User: The target is thioredoxin domain-containing protein 17, and the binder is a nanobody.

Target: MVIEHNVKGYDEFKTLVGELEQSEKPIFVLFSGGKDENGESWCPYCVTAEPVVHDALSKAPENAHFIHVDVGERSYWKDVNNPFRKDPKTHLVWVPTLLRWNTQKRVDSDRCSKKDLVEMVFEDDE

Starting nanobody: QVQLVESGGGLVQPRGSLRLSCAASGFTKRPVYASWYRQAPGKEREMVSTISLFGGTPNYSDSVKGRFTISRDNAKNTVYLHMNSLKPEDTAVYYCNALVGGKDPWGQGTQVTVSS

The two are predicted to dock like this:
């Protein structure tokens, strides 16, 4: 069973992940395009990816953390200077992006709708 | 020094209800998440429910889904477990656990007994 967190924007994400890093439990992050007040997303690939990623949470280690990050509005995301793109630990090019924090394991874009690829991010390997 | 103190346990009839409270003392950083665990005699401690300070859907073990609700009062720095439709198999010592400032403190537990 994973512990699910929802954050909006870069500052909230950095605060949360900074606290979670202290616990040594695995941290998984899905960066997703923002939703308006009616719940409608500007990011079609994110809409397709979110159910696939949530179904795959059962493959994550017990008591791992899963953070869903709303990266904000489309105009903010398209700004190449936004902190999600500039942070060397995220270095985002696409939303959606699913990654295991502090590792090289990530998938992005339409690959976040590929069940086998998403499950590989959650699964431990040697 | 951070301490977690559980309260609200007791003896209750089947199908009854109880509300457990987990209060943090010592006024440390707020928890990132809080969990309820329980341990019945002769069994290992098992997770019951977890809630994130940062939102998200609370988690419940299959054995309590639909009957128990976890909630949080940030102003009181307190987490609650609302237990409804109690069964004899819910009899256990209930513990709260939290992540606070990189530490995983546990409370001392509160006994819940559901008569058979």

What is the site like?

Advisor: It spans the target's N-terminal strand, a neighbouring helix, and Asn63 and His65. All structures and binding effects here are computed, not measured. Numbering is sequential along each chain, not an antibody scheme.

User: What does L99M do in CDR3?

Advisor: Leu99 only grazes target Glu19 and Leu20. The substitution is predicted to boost binding, making this mutant the current lead. Met99 rests against target Leu20, while binder Tyr33 gains target His5 and Leu20. Flexible methionine may let these surfaces settle together.

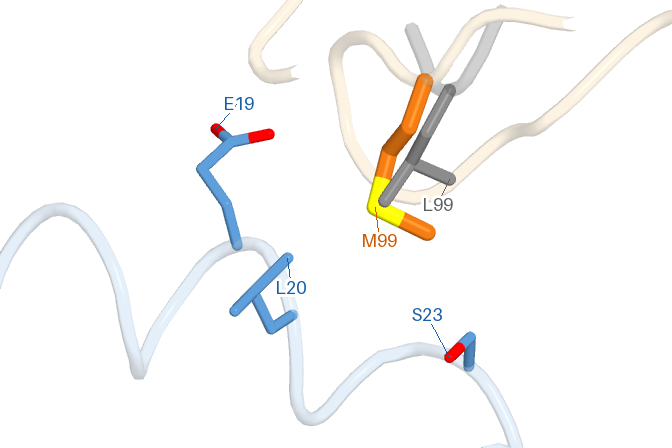
L99M near target Glu19, Leu20 and Ser23, with the old side chain gray, the new orange and target residues blue. In every panel, a dashed line is a polar contact in that particular model; the discussion ignores those that don't recur across predictions.

User: And G55F in CDR2?

Advisor: Gly55 brushes target Glu4 and Asn6. Predicted affinity falls, and no reliable pose emerges. The ring may be too bulky here.

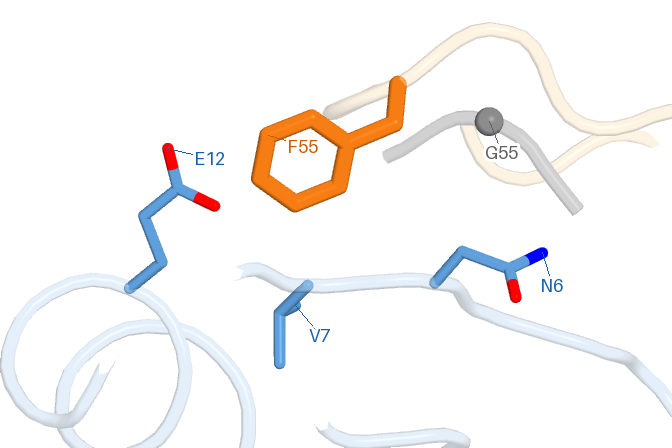
G55F near target Asn6, Val7 and Glu12.

User: What about V100A/D104N in CDR3?

Advisor: Val100 skims target Glu19, and Asp104 has no lasting contact. The predicted effect is positive, so both carry forward. Neither gains a contact, and binder Phe54 and Gly102 lose backbone hydrogen bonds to the target, leaving the improvement unexplained.

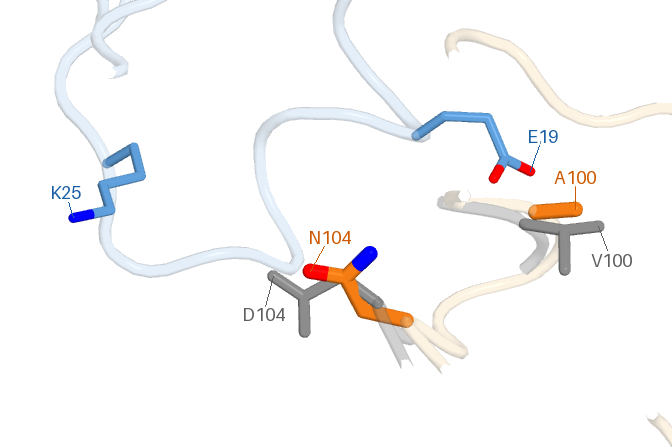
V100A/D104N with target Glu19 and Lys25.

User: How does V32I/G55S fare?

Advisor: Val32 in CDR1 lies against target Leu16 and Glu19, while Gly55 grazes the strand. Predicted affinity holds about level, and the current lead stays. Ile32 reaches target Leu20 and Ser55 hydrogen-bonds to target Asn6's backbone, but binder Met99 loses Leu20, perhaps offsetting the gains.

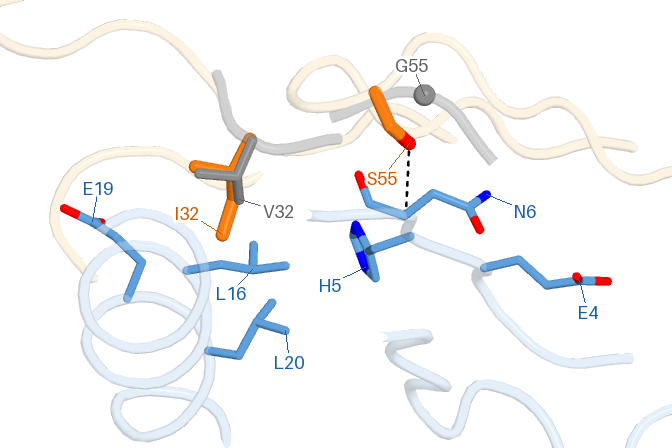
V32I/G55S with target Asn6, Leu16, Glu19 and Leu20.

User: What happens with S52N in CDR2?

Advisor: Ser52 sits against target His5 and hydrogen-bonds to it. Predicted affinity falls sharply. The mutant cannot be placed confidently; the longer amide probably fits poorly where a small hydroxyl sat.

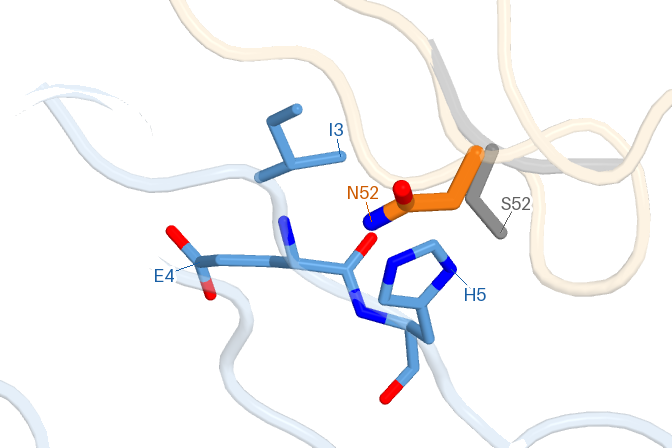
S52N overlaid on the earlier pose, with target Ile3, Glu4 and His5.

User: And G56P/G101Y?

Advisor: Gly56 in CDR2 brushes the target strand, and Gly101's backbone in CDR3 hydrogen-bonds to target Glu19. The predicted effect is strongly negative. Tyr101 keeps that bond, but Pro56 has no stable contact and binder Lys29 loses its salt bridge to Glu19. Replacing either glycine could strain its loop.

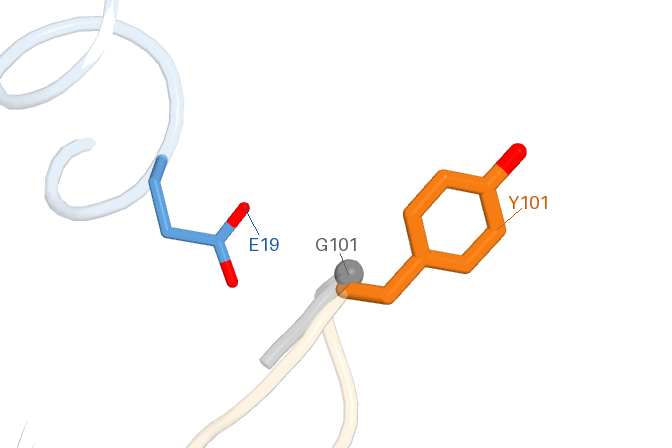
G101Y beside target Glu19.

User: What about T57I/G101F?

Advisor: Thr57 in CDR2 lightly touches target Glu4, while Gly101 bonds to target Glu19. The pair is predicted to diminish binding greatly, with no dependable pose. Bulk at 101 is again a suspect, though neither substitution is isolated.

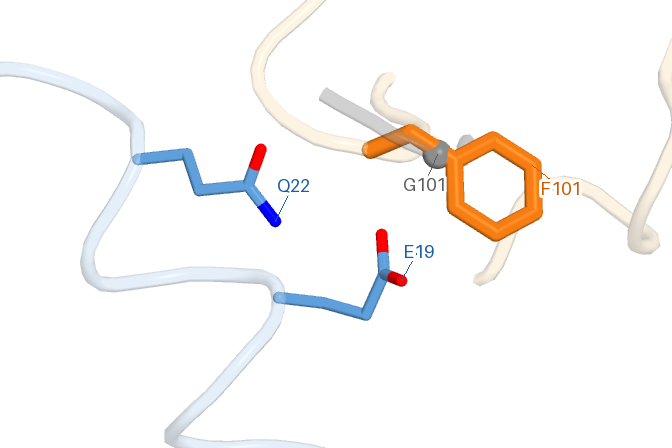
G101F overlaid on the earlier pose, with target Glu19 and Gln22.

User: What does N59S/A100I do?

Advisor: Asn59 in CDR2 contacts target Met1 and hydrogen-bonds to target Glu4 and Val2's backbone; Ala100 skims target Glu19. Predicted binding is essentially unchanged, so neither is kept. Ser59 loses only the Glu4 bond, suggesting it is dispensable. Ile100 makes no lasting contact, and binder Gly101 loses its Glu19 bond.

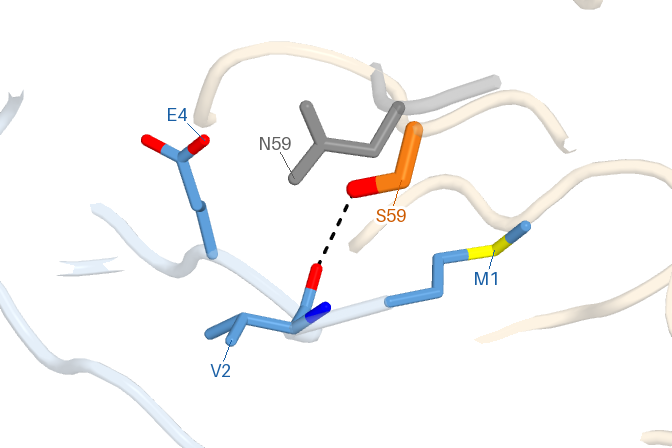
N59S with target Met1, Val2 and Glu4.

User: And G101P?

Advisor: Gly101 offers its backbone to target Glu19. Predicted affinity falls steeply, and the pose is uncertain. Proline lacks a backbone NH and restricts loop shape, either of which could be responsible.

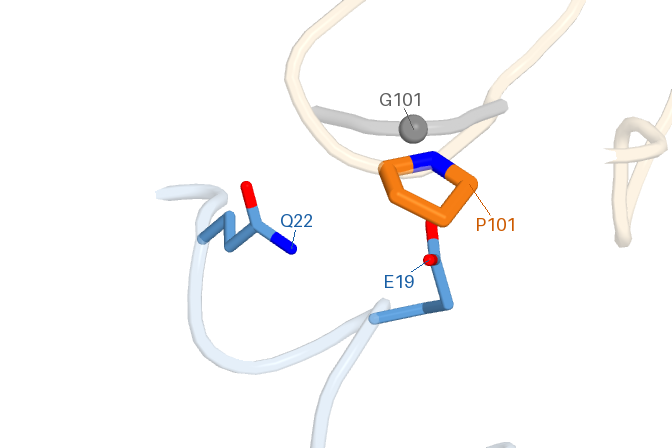
G101P overlaid on the earlier pose, with target Glu19 and Gln22.

User: How does F54H/N59H fare?

Advisor: Phe54 in CDR2 covers target Val7, Glu12 and Leu16, while Asn59 holds the target's N-terminus. The predicted effect is strongly negative, without a trustworthy pose. Histidine may be too polar at 54, too large at 59, or both.

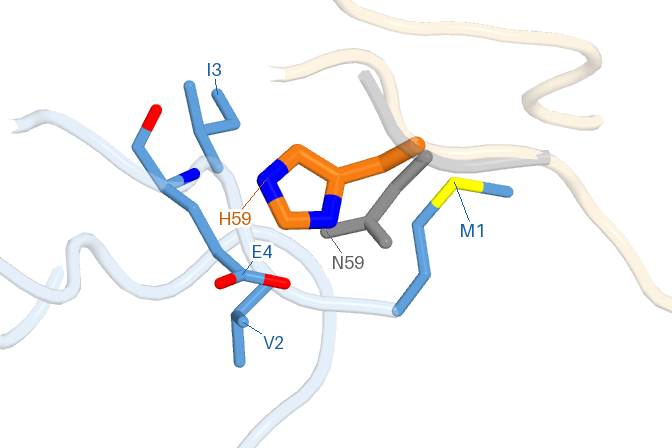
N59H overlaid on the earlier pose, with target Met1 through Glu4.

User: What about G55S/M99L?

Advisor: Gly55 grazes the strand, and Met99 touches target Leu20 and Ser23. This mutant is predicted to diminish binding. Leu99 keeps only Leu20, while binder Ser55 and Thr57 hydrogen-bond to target Asn6. These contacts do not clearly explain the decline.

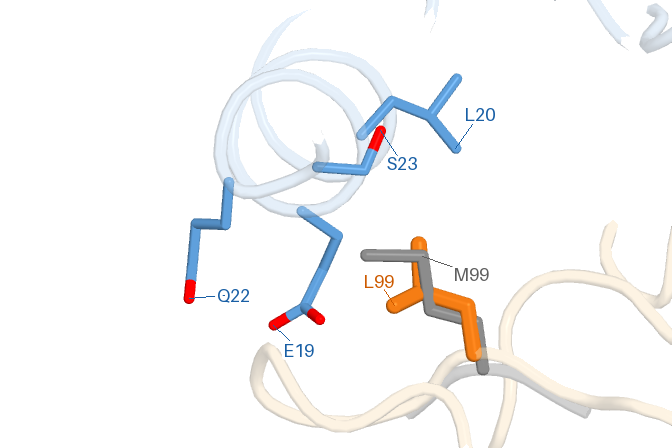
M99L near target Leu20 and Ser23.

User: What happens with F54E/G56T?

Advisor: Phe54 lies over target Val7, Glu12 and Leu16, and Gly56 skims the strand. Predicted affinity falls a long way, and no pose is convincing. Glutamate would plausibly repel Glu12 and cover the nonpolar patch poorly, though Thr56 may contribute.

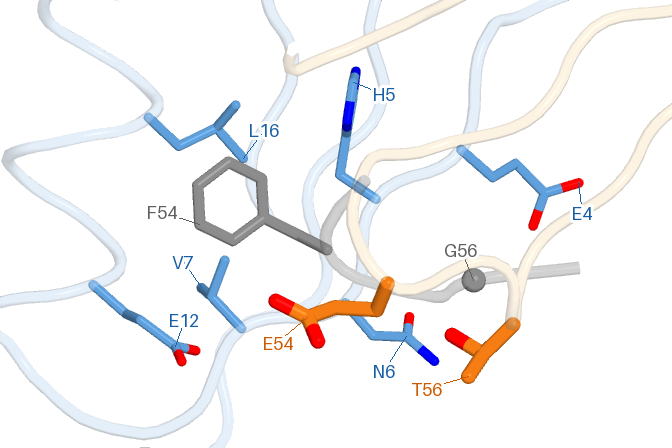
F54E/G56T overlaid on the earlier pose, with target Asn6, Val7, Glu12 and Leu16.

User: And Y33M in CDR1?

Advisor: Tyr33 spans target Ile3, His5, Leu20 and His65. The predicted effect is negative. Met33 retains only the histidines, and binder Lys29's salt bridge disappears. A broad ring seems better at bridging strand and helix.

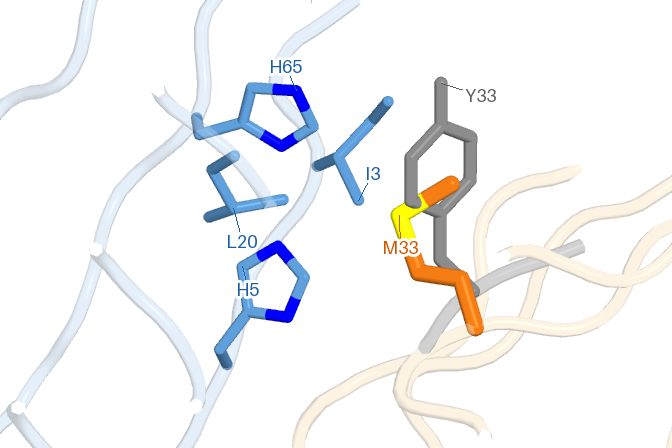
Y33M with target Ile3, His5, Leu20 and His65.

User: What does P58T/M99L do?

Advisor: Pro58 in CDR2 has no persistent contact; Met99 meets target Leu20 and Ser23. Predicted affinity rises, and this becomes the current lead. Thr58 stays off the target and Leu99 keeps Leu20. Binder Thr57 gains target Glu4 and a hydrogen bond to Asn6, and binder Phe54 reaches target Thr15. Removing proline may relax CDR2, since M99L fares worse alongside G55S, but P58T is never tested alone.

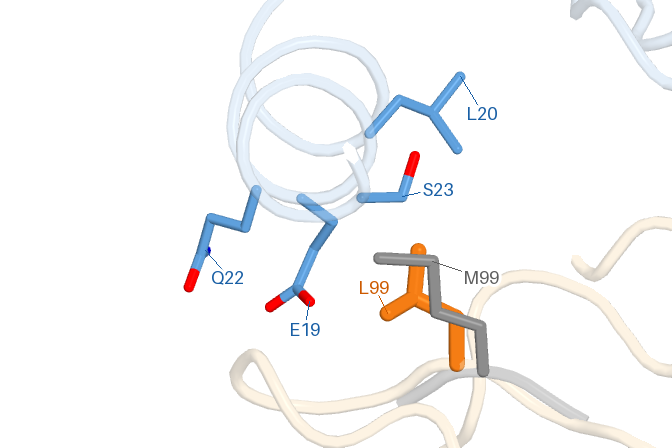
M99L with target Glu19, Leu20, Gln22 and Ser23.

User: How does V32R/G102Y fare?

Advisor: Val32 leans on target Leu16 and Glu19, and Gly102 in CDR3 brushes target Glu19 and Gln22. The pair is predicted to diminish binding severely, leaving the pose unresolved. Either large side chain might crowd the helix.

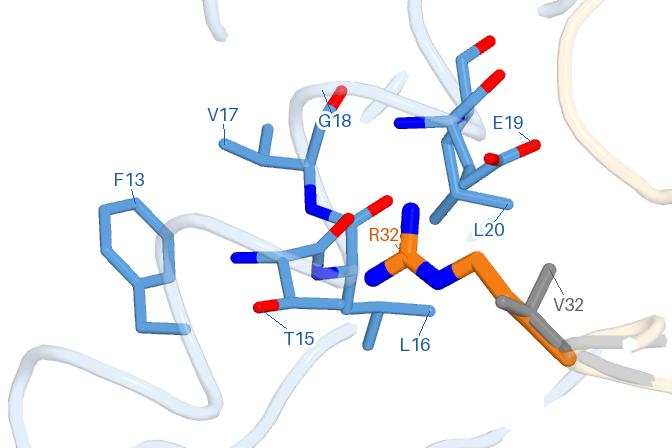
V32R overlaid on the earlier pose, with target Leu16, Glu19 and Leu20.

User: What about G102D?

Advisor: Gly102 just reaches target Glu19 and Gln22. Predicted affinity falls sharply. Asp102 contacts Gln22 and the pose shifts, moving binder Tyr33 off target Ile3 and Leu20. Repulsion from Glu19 or lost glycine flexibility could be the cause.

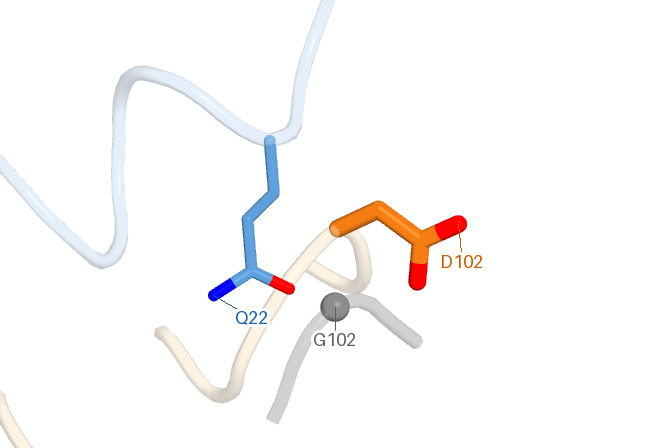
G102D beside target Gln22.

User: And S52F?

Advisor: Ser52 hydrogen-bonds to target His5. The predicted effect is negative. The nanobody adopts a different pose, with Phe52 against target Val7, Glu12 and Thr15. As with asparagine, the original space seems too small.

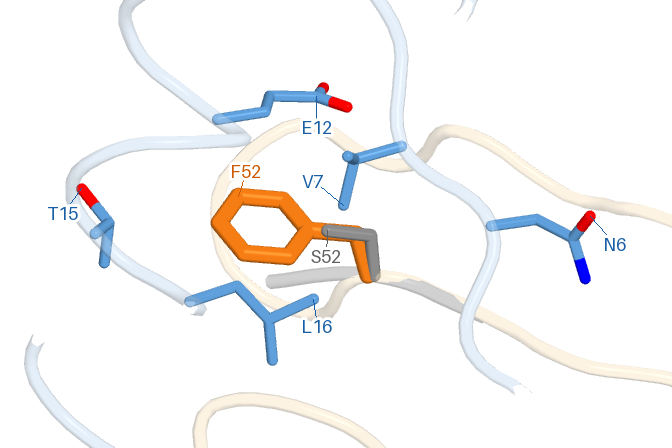
S52F with the old binder overlaid on the new pose, near target Val7, Glu12 and Thr15.

User: Which design comes out best, and what does this target want?

Advisor: The best carries P58T/V100A/D104N, with position 99 back to leucine: QVQLVESGGGLVQPRGSLRLSCAASGFTKRPVYASWYRQAPGKEREMVSTISLFGGTTNYSDSVKGRFTISRDNAKNTVYLHMNSLKPEDTAVYYCNALAGGKNPWGQGTQVTVSS

Its predicted binding is far better than the starting nanobody's, and its modelled interface is moderately confident.

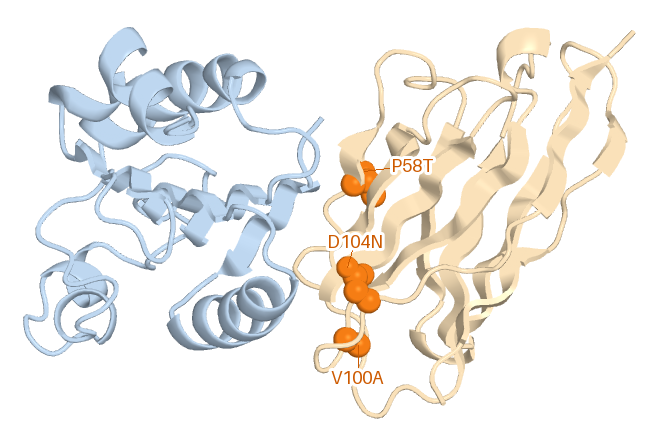
The final complex, with the target pale blue, the binder pale orange and side chains that differ from the start as orange spheres.

The predictions favor aromatic rings at binder positions 33 and 54, covering the nonpolar surface between the target's strand and helix, supported by aliphatic side chains at 32, 47 and 99. Along the strand they favor small polar residues: Ser52 for target His5, Thr57 for target Asn6, and asparagine or serine at 59 for target Val2's backbone. Binder Lys29 and the Gly101 backbone engage target Glu19. The retained substitutions make little direct contact, so they may act through loop shape.

The predictions argue against larger residues at 52, a ring at 55, and replacing Gly101 or Gly102. Polar replacements for Phe54 also look unfavorable, though that evidence comes only from paired substitutions.